Client: The target is a YpoC-like domain-containing protein: MMLSRKSIDQAVSPFYEDWANVGHEIQSCFQRQAGDCRELIEHGYQIYEALRTTLDEMFGNTAPSPLNENERLEFVRNSKSAHAASRQLEQLFGELKKKIARIKIGYPAE

The starting minibinder is: MKLSEEEKEKLAKKVAEELKKELSKKIEEVKKETGGNYSQERLRAVANPVADDIQDILRKKGMWKAAEKLMEVVEEMLS

This is the structural model for those sequences.
Amino acid sequence: MMLSRKSIDQAVSPFYEDWANVGHEIQSCFQRQAGDCRELIEHGYQIYEALRTTLDEMFGNTAPSPLNENERLEFVRNSKSAHAASRQLEQLFGELKKKIARIKIGYPAE
Amino acid sequence: MKLSEEEKEKLAKKVAEELKKELSKKIEEVKKETGGNYSQERLRAVANPVADDIQDILRKKGMWKAAEKLMEVVEEMLS
């Protein structure tokens, strides 16, 4: 079970593909002003939590995480503004992606 | 080096007021450029980079609650 850039990408890419899809659905929901946008945000939150778990299993104590991750995830769940919650979740995914890209450099290509 | 809670609150109010002024200018620029024909998506594309830069500054200063409040202020202005 050796980590490589390839195996890290294979584990991580599905979560970012799922987030991209959910993110598009959230934006479409905001444009329609539909009442279920919070359910889509919750789906994105669950994708983030699953990604978090996968990274913790792969990297243990050295798993990358955005600064102040737990408080920011609490904001996602508790903010009265769906737009604000969605933007925080997008920022968390983006920051985590950059940190994964950085830690990945320390691993062999294959 | 640490700011008191009173100092943080005063700074957060000052930052929010300056952000509101800058966003108002950018919103007016979008209105003028488009002749009043713009979407909320267009406004967010202009507003979010400014708000993100300021959020990063606040977060680097340890002012996480202020950064979260700023996100809500932006949404109130755009709603």

Consultant: All structures and binding outcomes here are predictions from modelled complexes, not measurements.

Client: What does Glu75His, in the binder's third helix, do?

Consultant: The variant is predicted to bind more weakly than the starting design. A flexible acid gives way to a mostly neutral ring, but neither design can be placed reliably on the target, so contacts cannot explain the difference.

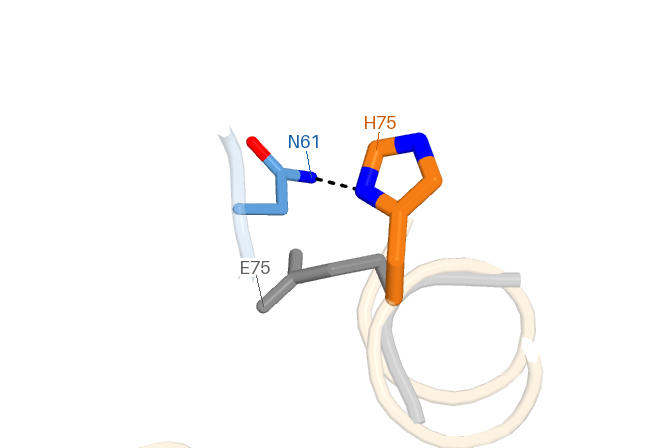
Binder edit Glu75His near target Asn61, with the old side chain in gray, the new one in orange and target residues in blue. Here and below, any dashes link polar atoms that lie close in one sampled model; a bond that most other predictions lack is treated as absent in the text.

Client: And Glu75Ser, at the same position?

Consultant: The modelled interaction gets weaker here too. Serine remains polar but gives up glutamate's charge and reach. The binder's placement is still uncertain, so it is unclear which loss matters.

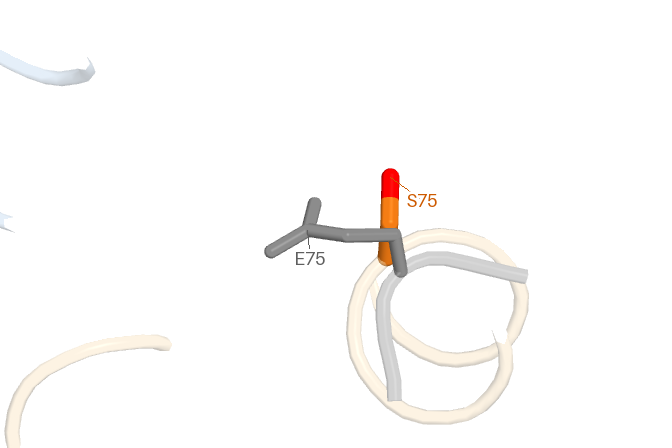
Binder edit Glu75Ser, with no target residue near enough to be drawn.

Client: What about Asp52Tyr, in the second helix?

Consultant: It is predicted to destabilize the complex relative to the start. A short acid becomes a bulky aromatic, with no dependable picture of what either touches. The binder keeps Asp52.

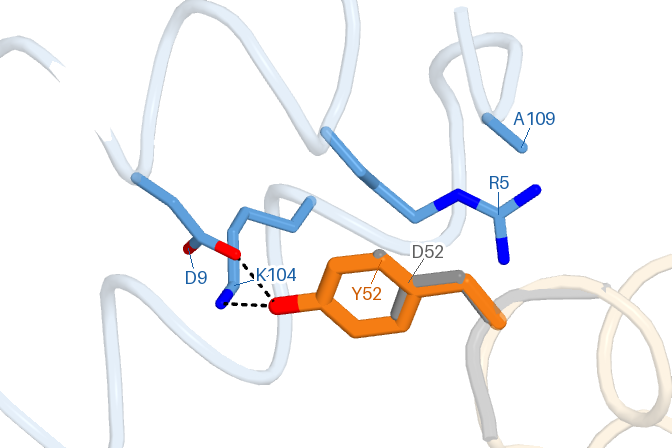
Binder edit Asp52Tyr, shown with target Arg5, Asp9, Lys104 and Ala109.

Client: How does Glu41Arg + Arg44Met fare, earlier in that helix?

Consultant: This variant is expected to bind more weakly than the start. One edit reverses a charge, and the other replaces a positive side chain with a nonpolar one. Their effects cannot be separated, and the model settles on no clear arrangement.

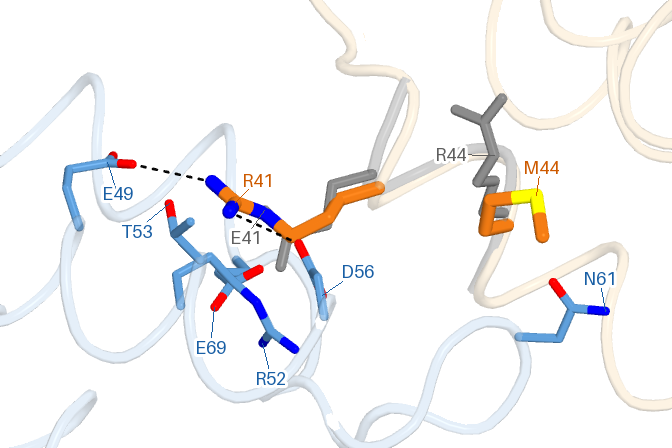
Binder edits Glu41Arg + Arg44Met, with target Glu49, Arg52, Thr53, Asp56, Asn61 and Glu69.

Client: What if only position 44 changes, with Arg44Phe?

Consultant: Predicted binding is again weaker. Phenylalanine offers a ring for packing but lacks arginine's charge and hydrogen-bond donors. Without a trustworthy geometry, the cause stays open.

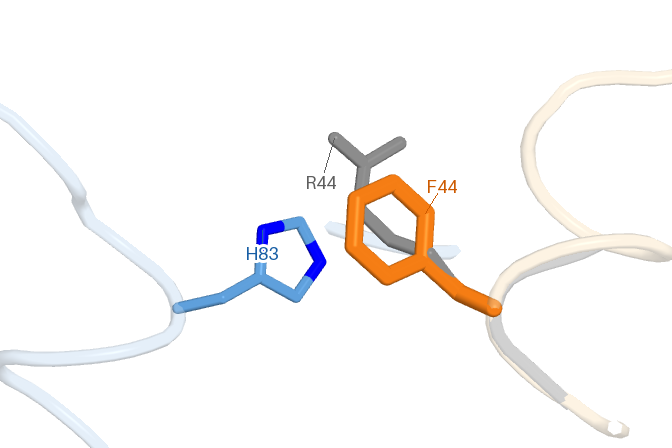
Binder edit Arg44Phe beside target His83.

Client: And Asn48Asp + Pro49Val, in the middle of the second helix?

Consultant: The pair is predicted to destabilize the complex, so the start remains the best design so far. Replacing proline can make a helix more regular, but here it comes with an added negative charge, and there are no reliable contacts by which to judge either edit.

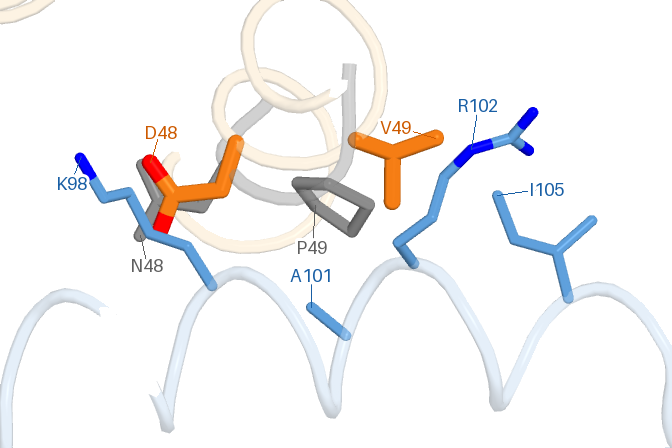
Binder edits Asn48Asp + Pro49Val, with target Lys98, Ala101, Arg102 and Ile105.

Client: What happens with Glu75Asp, in the third helix?

Consultant: It is predicted to bind more tightly and becomes the best design so far. The binder now takes a well-defined position, in which its Asp75 rests against target Ser81 and forms a hydrogen bond with it. Aspartate keeps glutamate's charge on a side chain one carbon shorter. Since histidine and serine both lose ground, this spot plausibly favors an acid with a short reach.

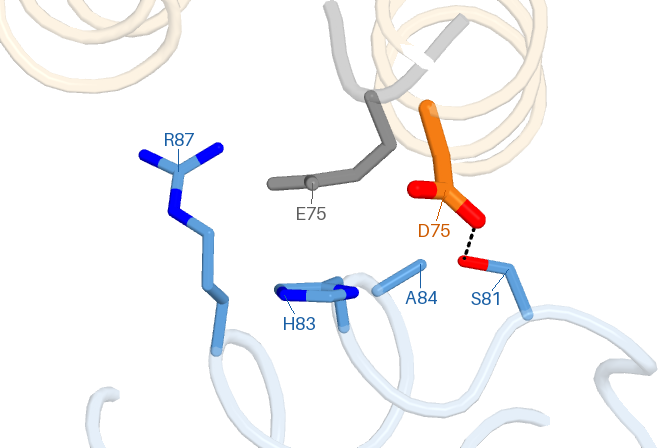
Binder edit Glu75Asp, with target Ser81, His83, Ala84 and Arg87.

Client: With Asp75 carried forward, what does Asp52Asn do?

Consultant: The modelled interaction gets much weaker. In the best design so far, Asp52 on the binder's second helix forms a salt bridge with target Arg87. Asparagine has nearly the same shape but no charge, and with it the binder's placement becomes uncertain. That suggests the charge pairing itself matters, so Asp52 stays.

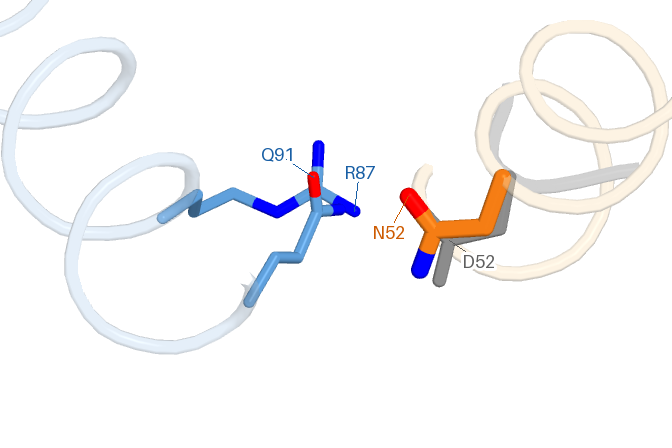
Binder edit Asp52Asn, with target Arg87 and Gln91.

Client: How about Trp64Leu + Glu72Tyr, both in the third helix?

Consultant: Together they are predicted to stabilize the complex, and both are carried forward. Binder Trp64 lies against target Leu67, Asn68 and Arg72, while the smaller leucine meets Asn68, Glu71 and Arg72. Binder Tyr72 keeps the glutamate's contact with target Phe75 and a hydrogen bond to Ser79, and also reaches Ser81. A ring tipped with a hydroxyl plausibly suits this place, where an aromatic side chain borders a polar loop.

Elsewhere, binder Asn48 gains a hydrogen bond to target Arg87, and binder Asp52 now touches and hydrogen-bonds to target Gln91, while binder Asp75 loses its packing against Ser81. Neither edit can take the credit alone.

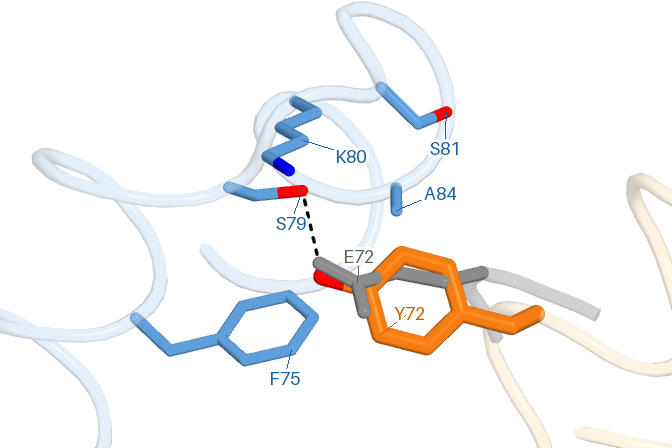
Binder edit Glu72Tyr, with target Phe75, Ser79, Lys80, Ser81 and Ala84.

Client: What does the neighboring edit Met71Asp do?

Consultant: That variant is predicted to bind far more weakly and is set aside. Binder Met71 nestles among target Phe75, Ala84, Arg87 and Gln88, where a flexible nonpolar chain can fit against a ring, a methyl group and the stems of polar residues. With aspartate, no convincing complex emerges. It is probably too short to fill that space, and its charge would be costly to shield from water.

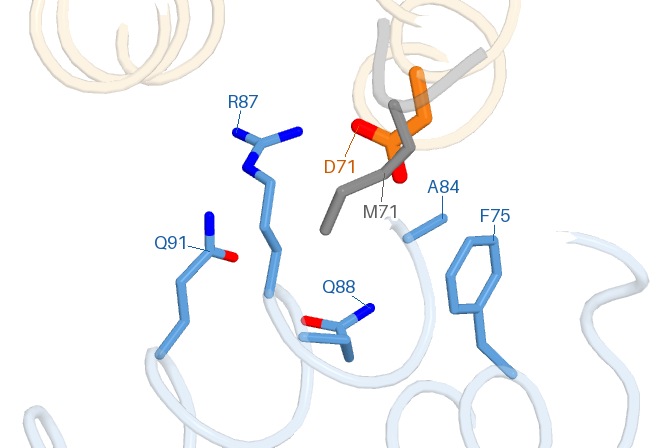
Binder edit Met71Asp, with target Phe75, Ala84, Arg87, Gln88 and Gln91.

Client: And Leu64Lys, near the start of that helix?

Consultant: It is predicted to destabilize the complex greatly, so the binder keeps Leu64. The leucine sits against target Asn68, Glu71 and Arg72, whereas the lysine variant cannot be positioned with confidence. Although target Glu71 might seem a good partner for lysine, Arg72 is right beside it. Repulsion from that arginine, or the loss of leucine's compact packing, may be responsible.

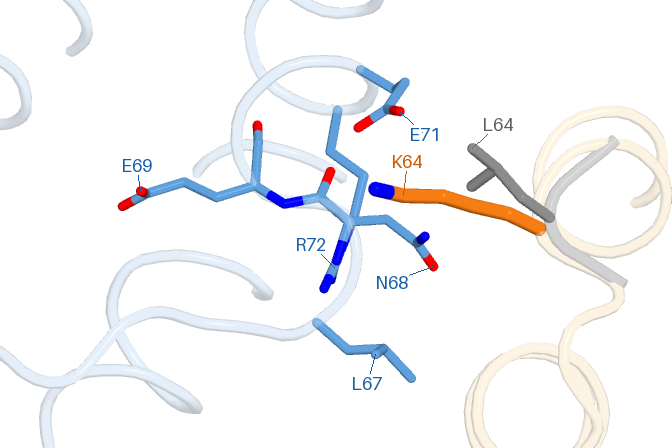
Binder edit Leu64Lys, with target Leu67, Asn68, Glu69, Glu71 and Arg72.

Client: One helical turn along, what about Glu68Leu?

Consultant: The modelled interaction gets much stronger, making this the best design so far. Both the old and the new side chain contact target Phe75, so the likely difference is in the chemistry of that contact. Leucine covers the ring with a nonpolar surface, whereas glutamate brings along a charge that prefers water.

The surrounding interface adjusts as well. Binder Glu41, Met71 and Tyr72 gain packing against target Phe30, Gln91 and Ala84, respectively. Hydrogen bonds from binder Asn48 and Gln55 to target Arg87 disappear, as does that from binder Arg59 to target Gln88. Well-matched packing appears to outweigh those losses.

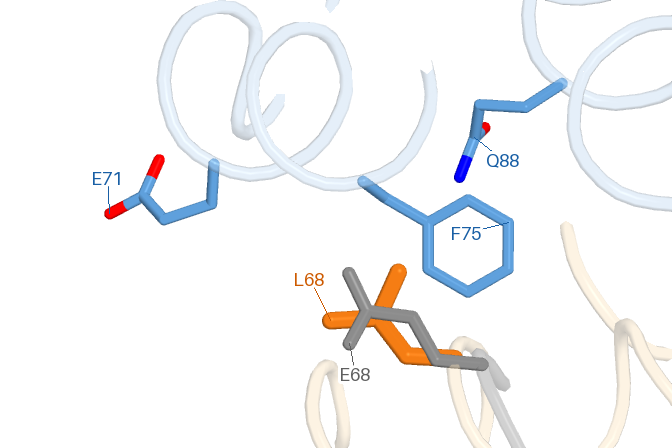
Binder edit Glu68Leu, with target Glu71, Phe75 and Gln88.

Client: From there, what comes of Leu68Glu + Tyr72Asp?

Consultant: Binding is predicted to be far weaker, and neither edit is kept. Binder Leu68 and Tyr72 both lean on target Phe75, and the tyrosine also engages Ser79, Ser81 and Ala84. With acids at both positions, the binder has no clear docking site. Restoring Glu68 undoes a large predicted gain, so the separate cost of Tyr72Asp is unknown.

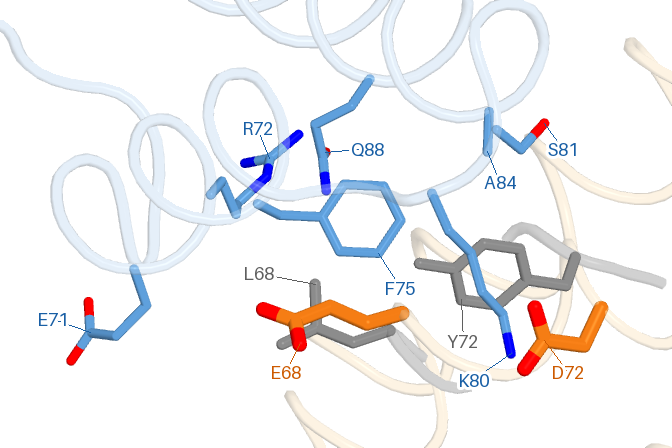
Binder edits Leu68Glu + Tyr72Asp, with target residues including Glu71, Phe75, Ser81 and Ala84.

Client: What about Glu41Ile + Arg59Met, at opposite ends of the second helix?

Consultant: The modelled interaction weakens sharply, and the pair is dropped. Binder Glu41 touches target Phe30 and Gln31 and hydrogen-bonds to His83, while isoleucine retains only the Gln31 contact. Binder Arg59 forms a salt bridge with target Glu95 and a hydrogen bond with Gln91. Methionine loses both, though it still lies against target Arg72 and removes a close approach of positive charges there.

Binder Asp52 and Met71 also stop packing against target Gln91, while binder Asn48 regains its hydrogen bond to Arg87. The lost polar pairings probably cost more than the relieved repulsion returns, but either edit could dominate.

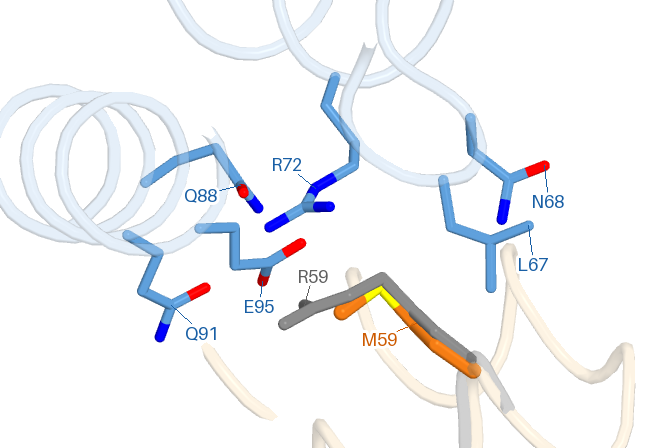
Binder edit Arg59Met, with target residues including Arg72, Gln88, Gln91 and Glu95.

Client: How does Gln55Met + Leu68Lys compare?

Consultant: It is predicted to bind much more weakly than the best design so far, and is not carried forward. Methionine cannot reproduce the hydrogen bond from Gln55, on the binder's second helix, to target Gln91. Lysine puts a charge where leucine covers target Phe75, echoing the poorer showing of glutamate there. The variant's geometry is unresolved, however, and both edits may contribute.

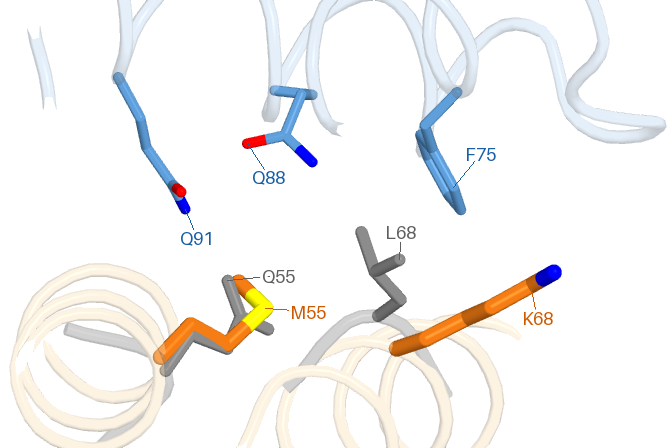
Binder edits Gln55Met + Leu68Lys, with target Phe75, Gln88 and Gln91.

Client: And Asp52Trp?

Consultant: This edit is predicted to destabilize the complex severely. Binder Asp52 pairs with the charge of target Arg87, and both touches and hydrogen-bonds to Gln91. Tryptophan cannot form the salt bridge, and the model no longer seats the binder reliably. Bulk may play a part, but tyrosine and even the similarly sized asparagine also fare worse than aspartate, which points to the missing charge.

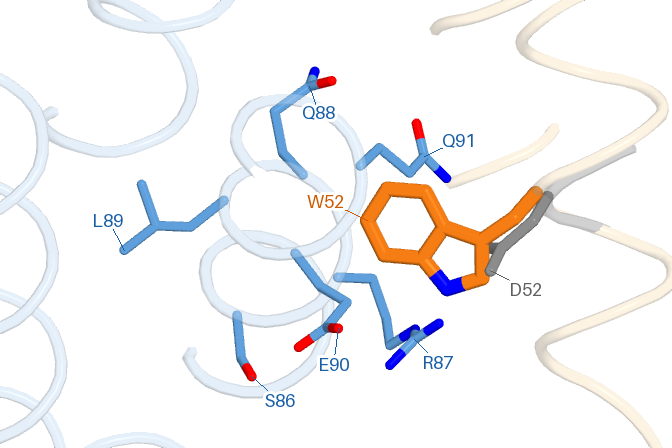
Binder edit Asp52Trp, with target residues including Arg87, Gln88, Glu90 and Gln91.

Client: Which design comes out best overall?

Consultant: The one carrying Trp64Leu + Glu68Leu + Glu72Tyr + Glu75Asp. It is predicted to bind far more tightly than the start, with a confidently modelled interface.

Its sequence is: MKLSEEEKEKLAKKVAEELKKELSKKIEEVKKETGGNYSQERLRAVANPVADDIQDILRKKGMLKAALKLMYVVDEMLS

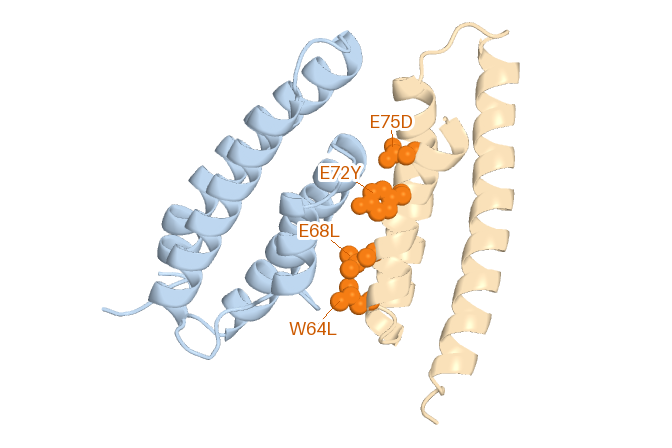
The whole final complex, with the target in pale blue, the binder in pale orange and side chains that differ from the start as orange spheres.

Client: So what does this target want from a binder?

Consultant: The predictions favor largely nonpolar packing from the binder's third helix and matched polar contacts from its second. On the third, Leu68, Met71 and Tyr72 gather around target Phe75, with leucine at 68 giving the largest gain from a single edit. Binder Leu64 extends the packing to target Asn68 and Glu71, though its benefit is seen only together with Tyr72. At the other end, binder Tyr72 and the short acid Asp75 hydrogen-bond to target Ser79 and Ser81, respectively.

On the second helix, the clearest preference is for aspartate at 52, facing target Arg87. The models also favor keeping binder Glu41 by target His83, Gln55 by target Gln91 and Arg59 by target Glu95, although that evidence comes from paired edits. Binder Arg44 and Asn48 round out this face, against target His83 and Arg87.

The predictions argue against lysine at binder position 64, charged side chains at 68 or 71, removing the charge at 52, and making both 41 and 59 nonpolar. They favor nonpolar side chains around the target's Phe75, and complementary charges opposite its Arg87 and Glu95.